The starting design is a 90-residue helical minibinder that rests its first and third helices against an HTH domain-containing protein from Fulvitalea axinellae.

Target sequence: MNIVKYIERLEYMDSLIRRAATGTPESFAQKVGLSRSALMEYLKALKALGAPIEYDNYIKTYRYVKAGKMKLEFEFSEKDATVNEKKINEKMAVQ

Starting design: DEDDEDDEEARYILSLLQQIVQPIRKGDLEALREIAASMKSEDEAEMFLSLVRFAAHVLSRAGLIDDDTYNSIAKSADRAVEEKKRRRRQ

Predicted structure:
Amino acid sequence: MNIVKYIERLEYMDSLIRRAATGTPESFAQKVGLSRSALMEYLKALKALGAPIEYDNYIKTYRYVKAGKMKLEFEFSEKDATVNEKKINEKMAVQ
Amino acid sequence: DEDDEDDEEARYILSLLQQIVQPIRKGDLEALREIAASMKSEDEAEMFLSLVRFAAHVLSRAGLIDDDTYNSIAKSADRAVEEKKRRRRQ
């Protein structure tokens, strides 16, 4: 069972939400290649991970809440090896 | 009777992800080990431990767990994976 596909999808969703570029729920589902119900399952998982997602009905987009809540950097865009460790799983000497 | 078969695998993975968040936030290694022990195969258990590392990394980046908690979880997961590989080979 390979989790990379689901992680990459979560990362893409994070990128869109961070940029406030998702559109409506239906538009968002289309952009990420999901049904509406599947999109809601992914959003539920993101919220469980602590992502402060809300839908802004004025500009018709999902986005992260900044004021009064913890700002999340959910993205796996660290350019260092730390993010890649779970894919590579380097053998490290443990004391 | 759902959307499709790809969504069923997604639901399983996403459900596991949701189940491990609270144990990770509490640093409850025993709870995580119990879930891993309930897996039907060593390969599934290894996948689960990878998911735990992913969730811990995300929560740490988000500031929802401190570095000590993250390191404790990551070290425990790495040790568990190494022990399973050792038993399998030798």
């Amino acid at each position: 069972m390979n989790i990379v596909k689901y992680i990459e999808r979560l990362e893409y969703m994070d990128s869109l939400i961070r940029r406030a570029a998702t559109g409506t729920p239906e538009s968002f589902a289309q952009k990420v290649g999901l049904s509406r119900s599947a999109l809601m399952e992914y959003l539920k998982a993101l919220k469980a991970l602590g992502a402060p997602i809300e839908y802004d009905n004025y500009i018709k987009t999902y986005r992260y809440v900044k004021a009064g809540k913890m700002k999340l950097e959910f993205e796996f865009s660290e350019k260092d090896a730390t993010v890649n460790e779970k894919k590579i799983n380097e053998k490290m000497a443990v004391q | 009777d759902e959307d499709d078969e790809d969504d069923e695998e997604a639901r399983y993975i996403l459900s596991l992800l949701q189940q491990i968040v609270q144990p990770i936030r509490k640093g409850d290694l025993e709870a995580l080990r119990e879930i891993a022990a309930s897996m039907k195969s060593e390969d599934e258990a290894e996948m689960f431990l990878s998911l735990v590392r992913f969730a811990a990394h995300v929560l740490s980046r988000a500031g929802l767990i401190d570095d000590d908690t993250y390191n404790s979880i990551a070290k425990s997961a790495d040790r568990a994976v190494e022990e399973k590989k050792r038993r399998r080979r030798q």

On binder helix 1, Glu9, Ala10 and Ile13 gather around the target's Tyr6, while Leu14, Leu17, Gln18 and Val21 follow the target helix that carries Glu41 to Leu49. Binder helix 3 adds nonpolar contacts: Met47 and Leu51 meet target Ile3, Phe54 meets target Ile7, Leu10 and Phe76, and Val58 and Leu59 meet target Leu49.

All structures and binding effects described here are computed, not measured. Each mutant is compared with the parent, the best design up to that point.

## Mutant 1: p.Ala10Ser

Binder Ala10 sits against the target's Tyr6 and Tyr42. Its replacement, p.Ala10Ser, is predicted to be unfavorable for binding. Serine keeps both neighbors, but the binder shifts and its Gln18 leaves target Ala48. A hydroxyl probably pays a price for shedding water beside these aromatic rings, with no hydrogen bond to the target in return.

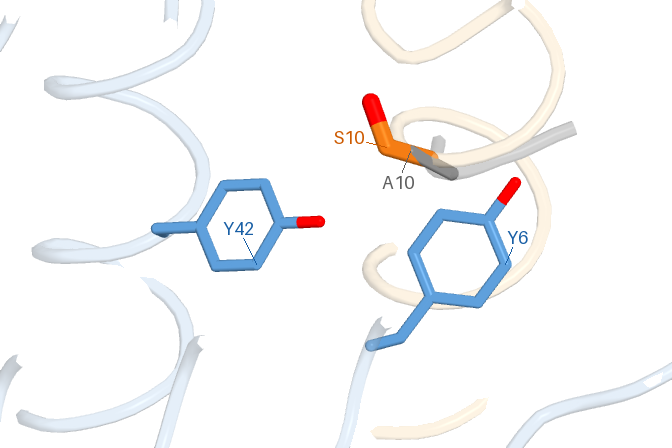
The p.Ala10Ser site with target Tyr6 and Tyr42; close-ups show the old side chain in gray, the new one in orange and target residues in blue. Throughout, dashed lines are the polar contacts of just the one model drawn; the description keeps to bonds found in a majority of the models.

## Mutant 2: p.Ser15Arg

Ser15, on binder helix 1, has no lasting contact with the target. Predicted affinity after p.Ser15Arg is essentially unchanged. The arginine forms a salt bridge with target Glu41, but in this parent the pairing may only repay the cost of desolvating the charges and restraining a long side chain. The mutation is not kept.

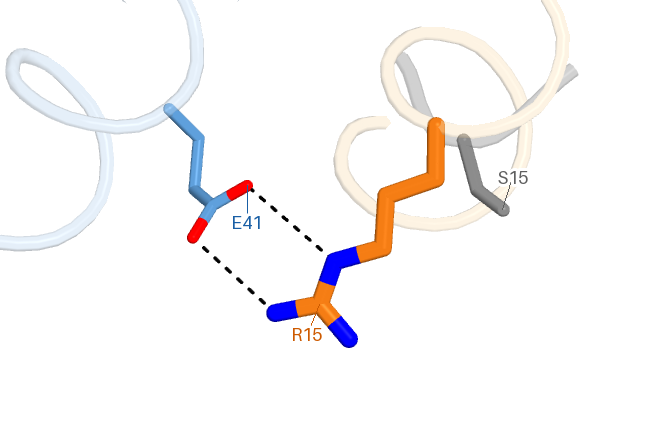
The p.Ser15Arg site with target Glu41.

## Mutant 3: p.Val21Ala

Here p.Val21Ala is examined, shortening a binder side chain that lies against target Ala48. Modelled binding is largely unaffected. The binder repositions so that Ala21 meets target Leu49. Its Phe54 trades target Ile7 for Asp14 and Leu46, while its Ile13 and Leu51 lose target Met1 and Ile3, respectively. Gains and losses appear to cancel, and valine stays.

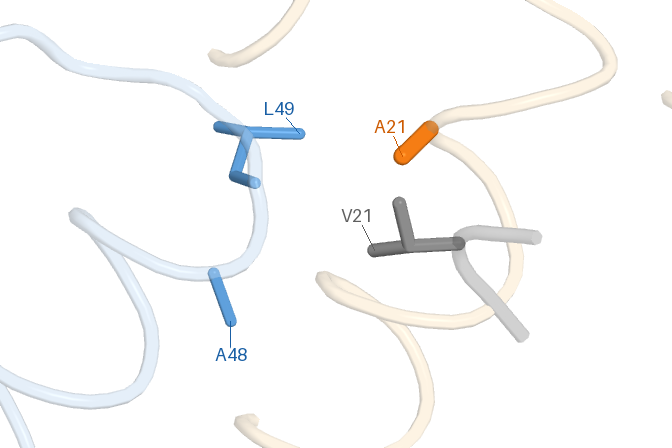
The p.Val21Ala site with target Ala48 and Leu49.

## Mutant 4: p.Arg11Leu

Binder Arg11 only grazes target Glu41. The p.Arg11Leu variant comes out level with the parent in predicted affinity. Leucine lies against Glu41, but in the shifted pose the binder loses contact with target Ile3 through Ile13 and with target Ala48 through Gln18. Binder Arg61 also comes up against the like-charged target Lys79. These changes may offset the added packing, and Arg11 is retained.

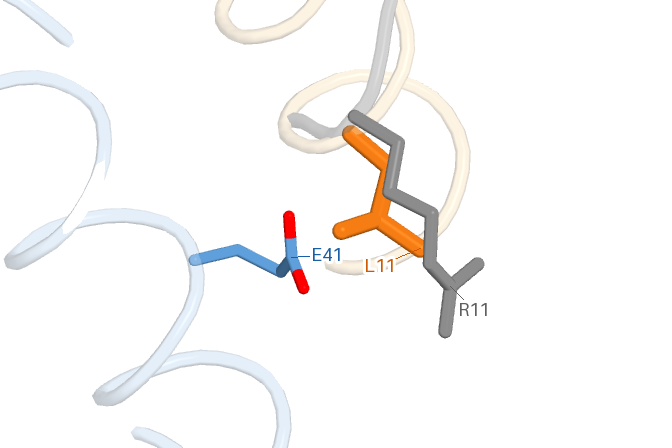
The p.Arg11Leu site with target Glu41.

## Mutant 5: p.Leu14Met

Binder Leu14 is surrounded by target Glu41, Tyr42 and Ala45. There is reason to expect that p.Leu14Met makes binding stronger. Methionine holds these contacts and also reaches target Leu10, probably because its unbranched, flexible chain extends farther into the nonpolar recess.

Helix 1 resettles as well. Binder Arg11 meets target Ala38, binder Leu17 meets target Ala45, and binder Gln18 hydrogen-bonds to the backbone of target Glu41, although contacts from Tyr12 to target Met1 and from Gln18 to target Ala48 lapse. This mutant becomes the parent.

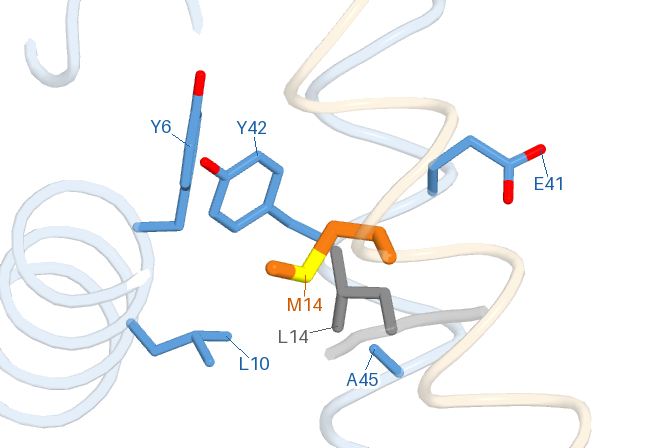
The p.Leu14Met site with target Tyr6, Leu10, Glu41, Tyr42 and Ala45.

## Mutant 6: p.Ile13Ala

In the new parent, Ile13 touches target Met1 and Tyr6. Once p.Ile13Ala is introduced, the design becomes a weaker binder in the prediction. Alanine reaches only Tyr6. The pose moves, binder Leu17 and Val58 both part from target Leu49, and binder Asp43 loses a hydrogen bond to the backbone of target Met1. The bulk of isoleucine seems to help seat the binder.

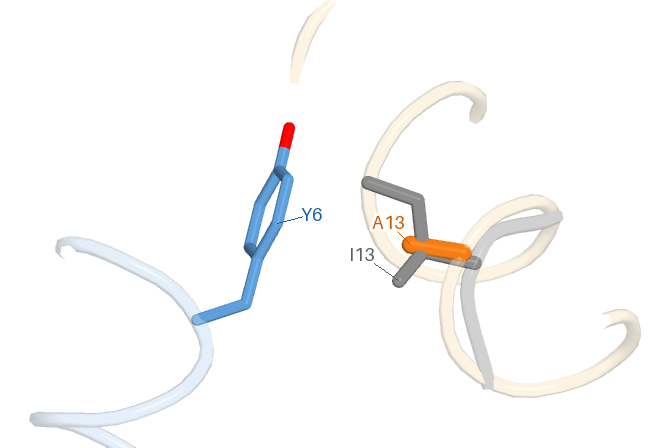
The p.Ile13Ala site with target Tyr6, the old binder being superposed on the new pose.

## Mutant 7: p.Ser15Arg

With Met14 in place, binder Ser15 just brushes target Glu41. In this setting p.Ser15Arg is predicted to be favorable for binding. Arginine again forms the salt bridge and now also packs against the glutamate. The resettled helix plausibly presents it at a better angle, which shows why a mutation that is neutral in one parent can matter in another. The parent now carries p.Leu14Met + p.Ser15Arg.

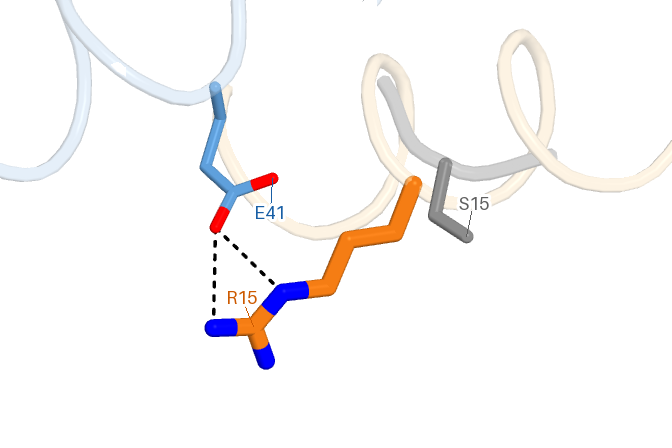
The p.Ser15Arg site in the Met14 background, with target Glu41.

## Mutant 8: p.Gln18Thr

Binder Gln18 hydrogen-bonds to the backbone and side chain of target Glu41 and lies along target Lys44 and Ala45. Computed affinity after p.Gln18Thr is about the same. Threonine gives up Glu41 but stays against Lys44 and hydrogen-bonds to the backbone of Ala45. One polar arrangement apparently stands in for the other, and the parent keeps glutamine.

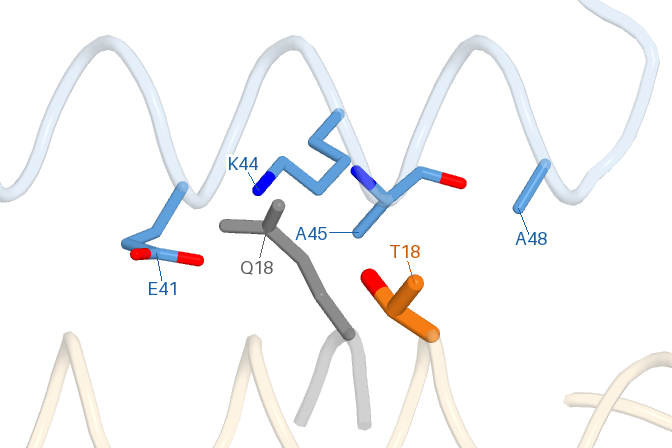
The p.Gln18Thr site with target Glu41, Lys44, Ala45 and Ala48.

## Mutant 9: p.Ile13Ala

Here p.Ile13Ala is examined in the Arg15 parent, where the isoleucine's only target partner is Tyr6. Predicted binding is diminished by it. Alanine still touches Tyr6, but the binder shifts, pulling its Leu17 off target Leu49 and its Met47 off target Ile3. New contacts from binder Met14 to Tyr6 and from binder Val21 to Leu49 do not appear to compensate. In both parents, trimming position 13 disturbs packing well beyond the site itself.

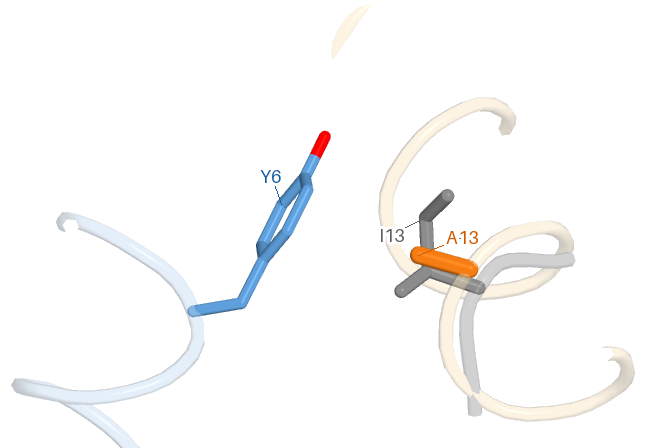
The p.Ile13Ala site with target Tyr6, the Arg15 parent being superposed on the new pose.

## Mutant 10: p.Arg15Asp

Binder Arg15 packs against target Glu41 and pairs with its charge. The p.Arg15Asp variant shows a large loss of predicted affinity. Aspartate finds no stable partner, and the pose changes. Binder Asp7 loses its hydrogen bond to the backbone of target Ser35 and binder Arg11 leaves target Ser37 and Ala38, while binder Tyr12 and Ile13 pick up target Met1. Beyond the missing salt bridge, repulsion from Glu41 probably contributes.

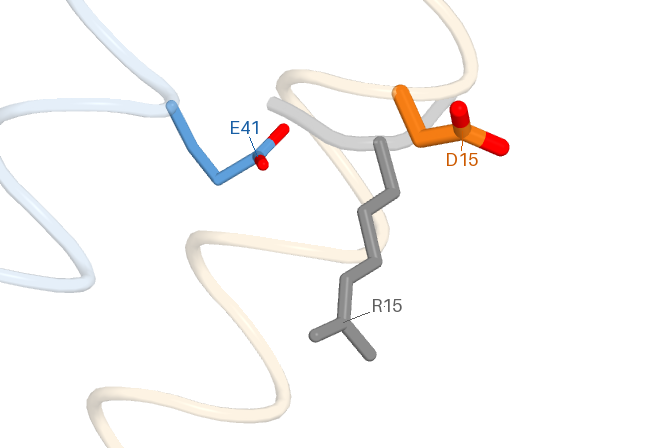
The p.Arg15Asp site with target Glu41.

## Mutant 11: p.Leu64Tyr

Leu64, in a binder loop, makes only glancing contact with target Leu49 and Gly50. There is reason to expect that p.Leu64Tyr makes binding neither stronger nor weaker. Tyrosine rests on Gly50 and hydrogen-bonds to its backbone, and binder Ile13 regains target Met1. A hydrogen bond at the rim may do little more than replace one to water. The mutation is not carried forward.

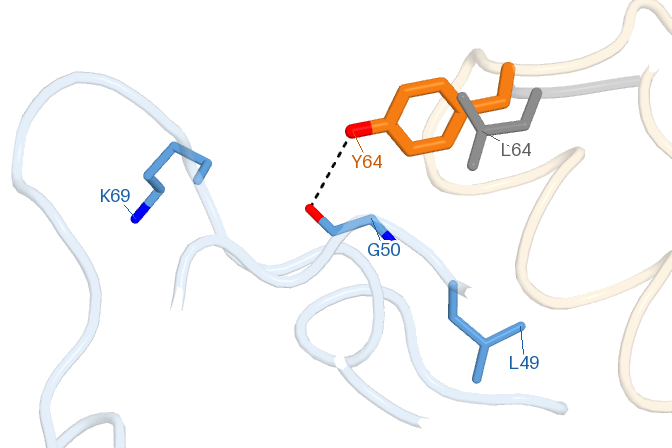
The p.Leu64Tyr site with target Leu49, Gly50 and Lys69.

## Mutant 12: p.Arg61Tyr

Arg61, on binder helix 3, lightly touches target Ser77. Once p.Arg61Tyr is introduced, the design is predicted to be a much weaker binder. No reliable placement on the target emerges, so new contacts cannot be described. A rigid ring may fit poorly where a flexible, charged chain can bend away, but the parent's slight contact does not explain so large a loss.

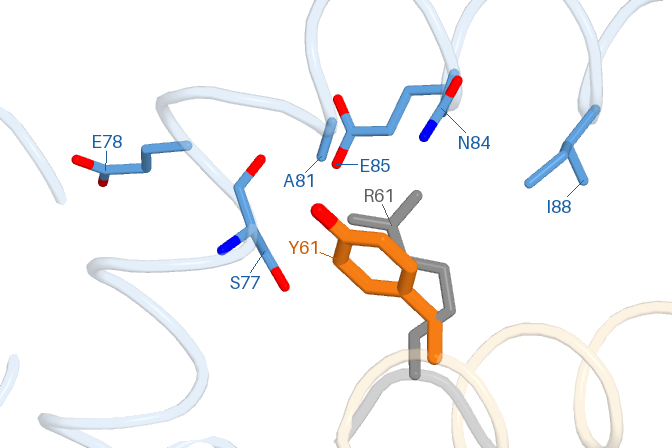
The p.Arg61Tyr variant overlaid on the parent's pose, with target Ser77, Glu78, Ala81, Asn84, Glu85 and Ile88.

## Mutant 13: p.Ser50Asn

Ser50, on binder helix 3, lies against target Ile3. The mutation p.Ser50Asn is predicted to be neutral for binding. Asparagine makes only marginal contact with Ile3, which suggests that close packing from this position contributes little. Serine remains.

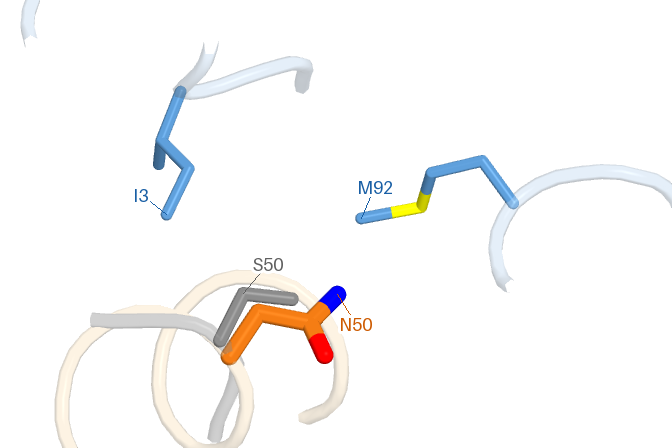
The p.Ser50Asn site with target Ile3 and Met92, the old binder being superposed on the new pose.

## Mutant 14: p.Lys75Ala

Lys75 belongs to binder helix 4 and has no persistent partner on the target. After p.Lys75Ala, modelled affinity is effectively unchanged. Alanine has no such partner either, as befits a position outside the interface, and the parent stands.

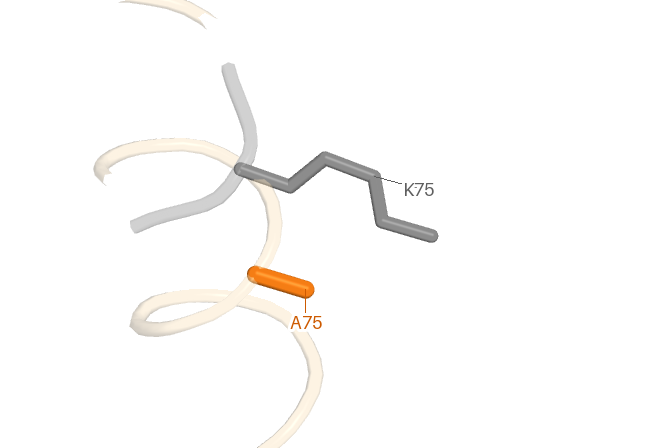
The p.Lys75Ala site, with no target residue near enough to be drawn.

## Mutant 15: p.Ala55Asn

Here p.Ala55Asn is examined, at a position on binder helix 3 that skims target Leu49. Predicted binding is greatly diminished, and the complex cannot be modelled with confidence. With no dependable structure, the cause is uncertain. A larger, polar side chain that is less inclined to form a helix could disrupt the nonpolar packing around Leu49 or the binder's own fold.

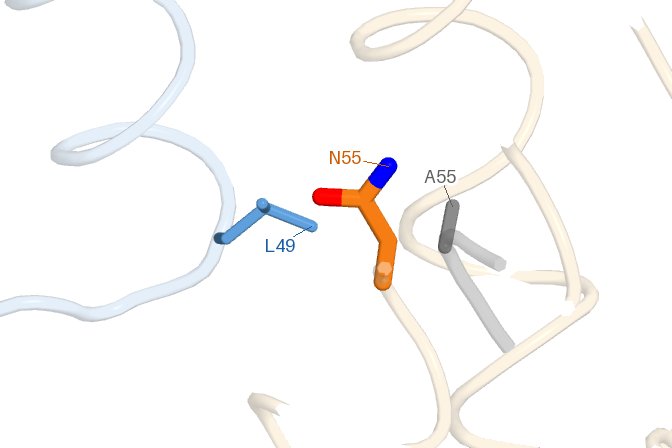
The p.Ala55Asn site with target Leu49.

## Mutant 16: p.Ala10Ile

In the current parent, Ala10 still nestles against target Tyr6 and Tyr42. The p.Ala10Ile variant loses predicted affinity. Isoleucine keeps Tyr42 but exchanges Tyr6 for target Ala38. Binder Asp7 loses its hydrogen bond to the backbone of target Ser35, and binder Arg11 lifts off target Ser37 and Ala38, despite gains around target Met1 and Tyr6. Taken with the serine result, this suggests a site that suits a side chain both small and nonpolar.

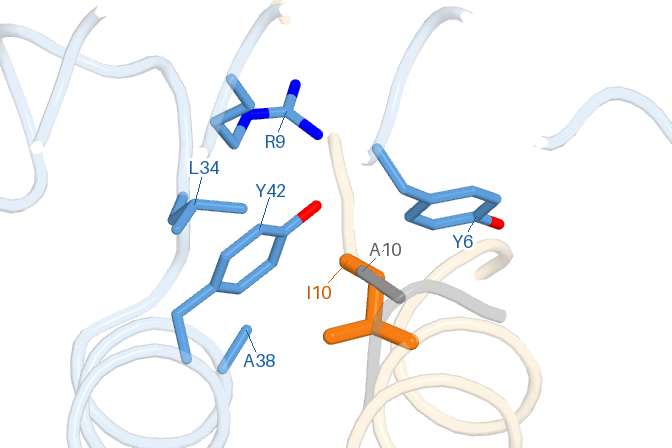
The p.Ala10Ile site with target Tyr6, Arg9, Leu34, Ala38 and Tyr42.

## The resulting design

The best design overall is mutant 7, p.Leu14Met + p.Ser15Arg. It is predicted to bind far better than the starting design, and its interface is modelled with confidence.

Final sequence: DEDDEDDEEARYIMRLLQQIVQPIRKGDLEALREIAASMKSEDEAEMFLSLVRFAAHVLSRAGLIDDDTYNSIAKSADRAVEEKKRRRRQ

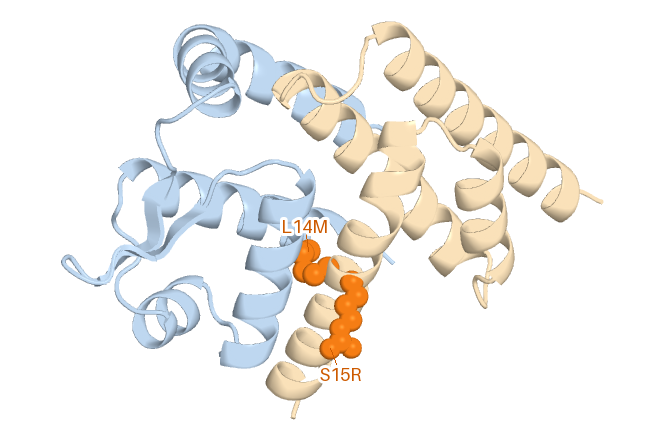
The whole final complex, with the target in pale blue, the binder in pale orange and the side chains that differ from the start as orange spheres.

## What the target asks of a binder

The predictions favor a nonpolar face on binder helix 1 with side chains of well-matched size: alanine at 10 against target Tyr6 and Tyr42, a bulky residue such as isoleucine at 13, and methionine at 14 reaching target Leu10. Alongside Met14, they favor arginine at 15 to pair with target Glu41.

Other binder contacts persist in the final model, though they are not tested individually. Asp6 pairs with target Lys5 and Arg9, and Asp7 and Glu9 hydrogen-bond to target Ser35 and Tyr6, respectively. Met47 and Phe54 cover the target's first helix, while Leu17, Val58 and Leu59 surround target Leu49.

Binder positions 11, 18, 21, 50, 64 and 75 accept the substitutions tried, without predicted gain. The predictions argue against a polar or bulky residue at 10, truncation at 13 and a negative charge at 15. They also favor keeping Ala55 and Arg61: both scarcely touch the target, yet asparagine at 55 and tyrosine at 61 each bring a large predicted loss.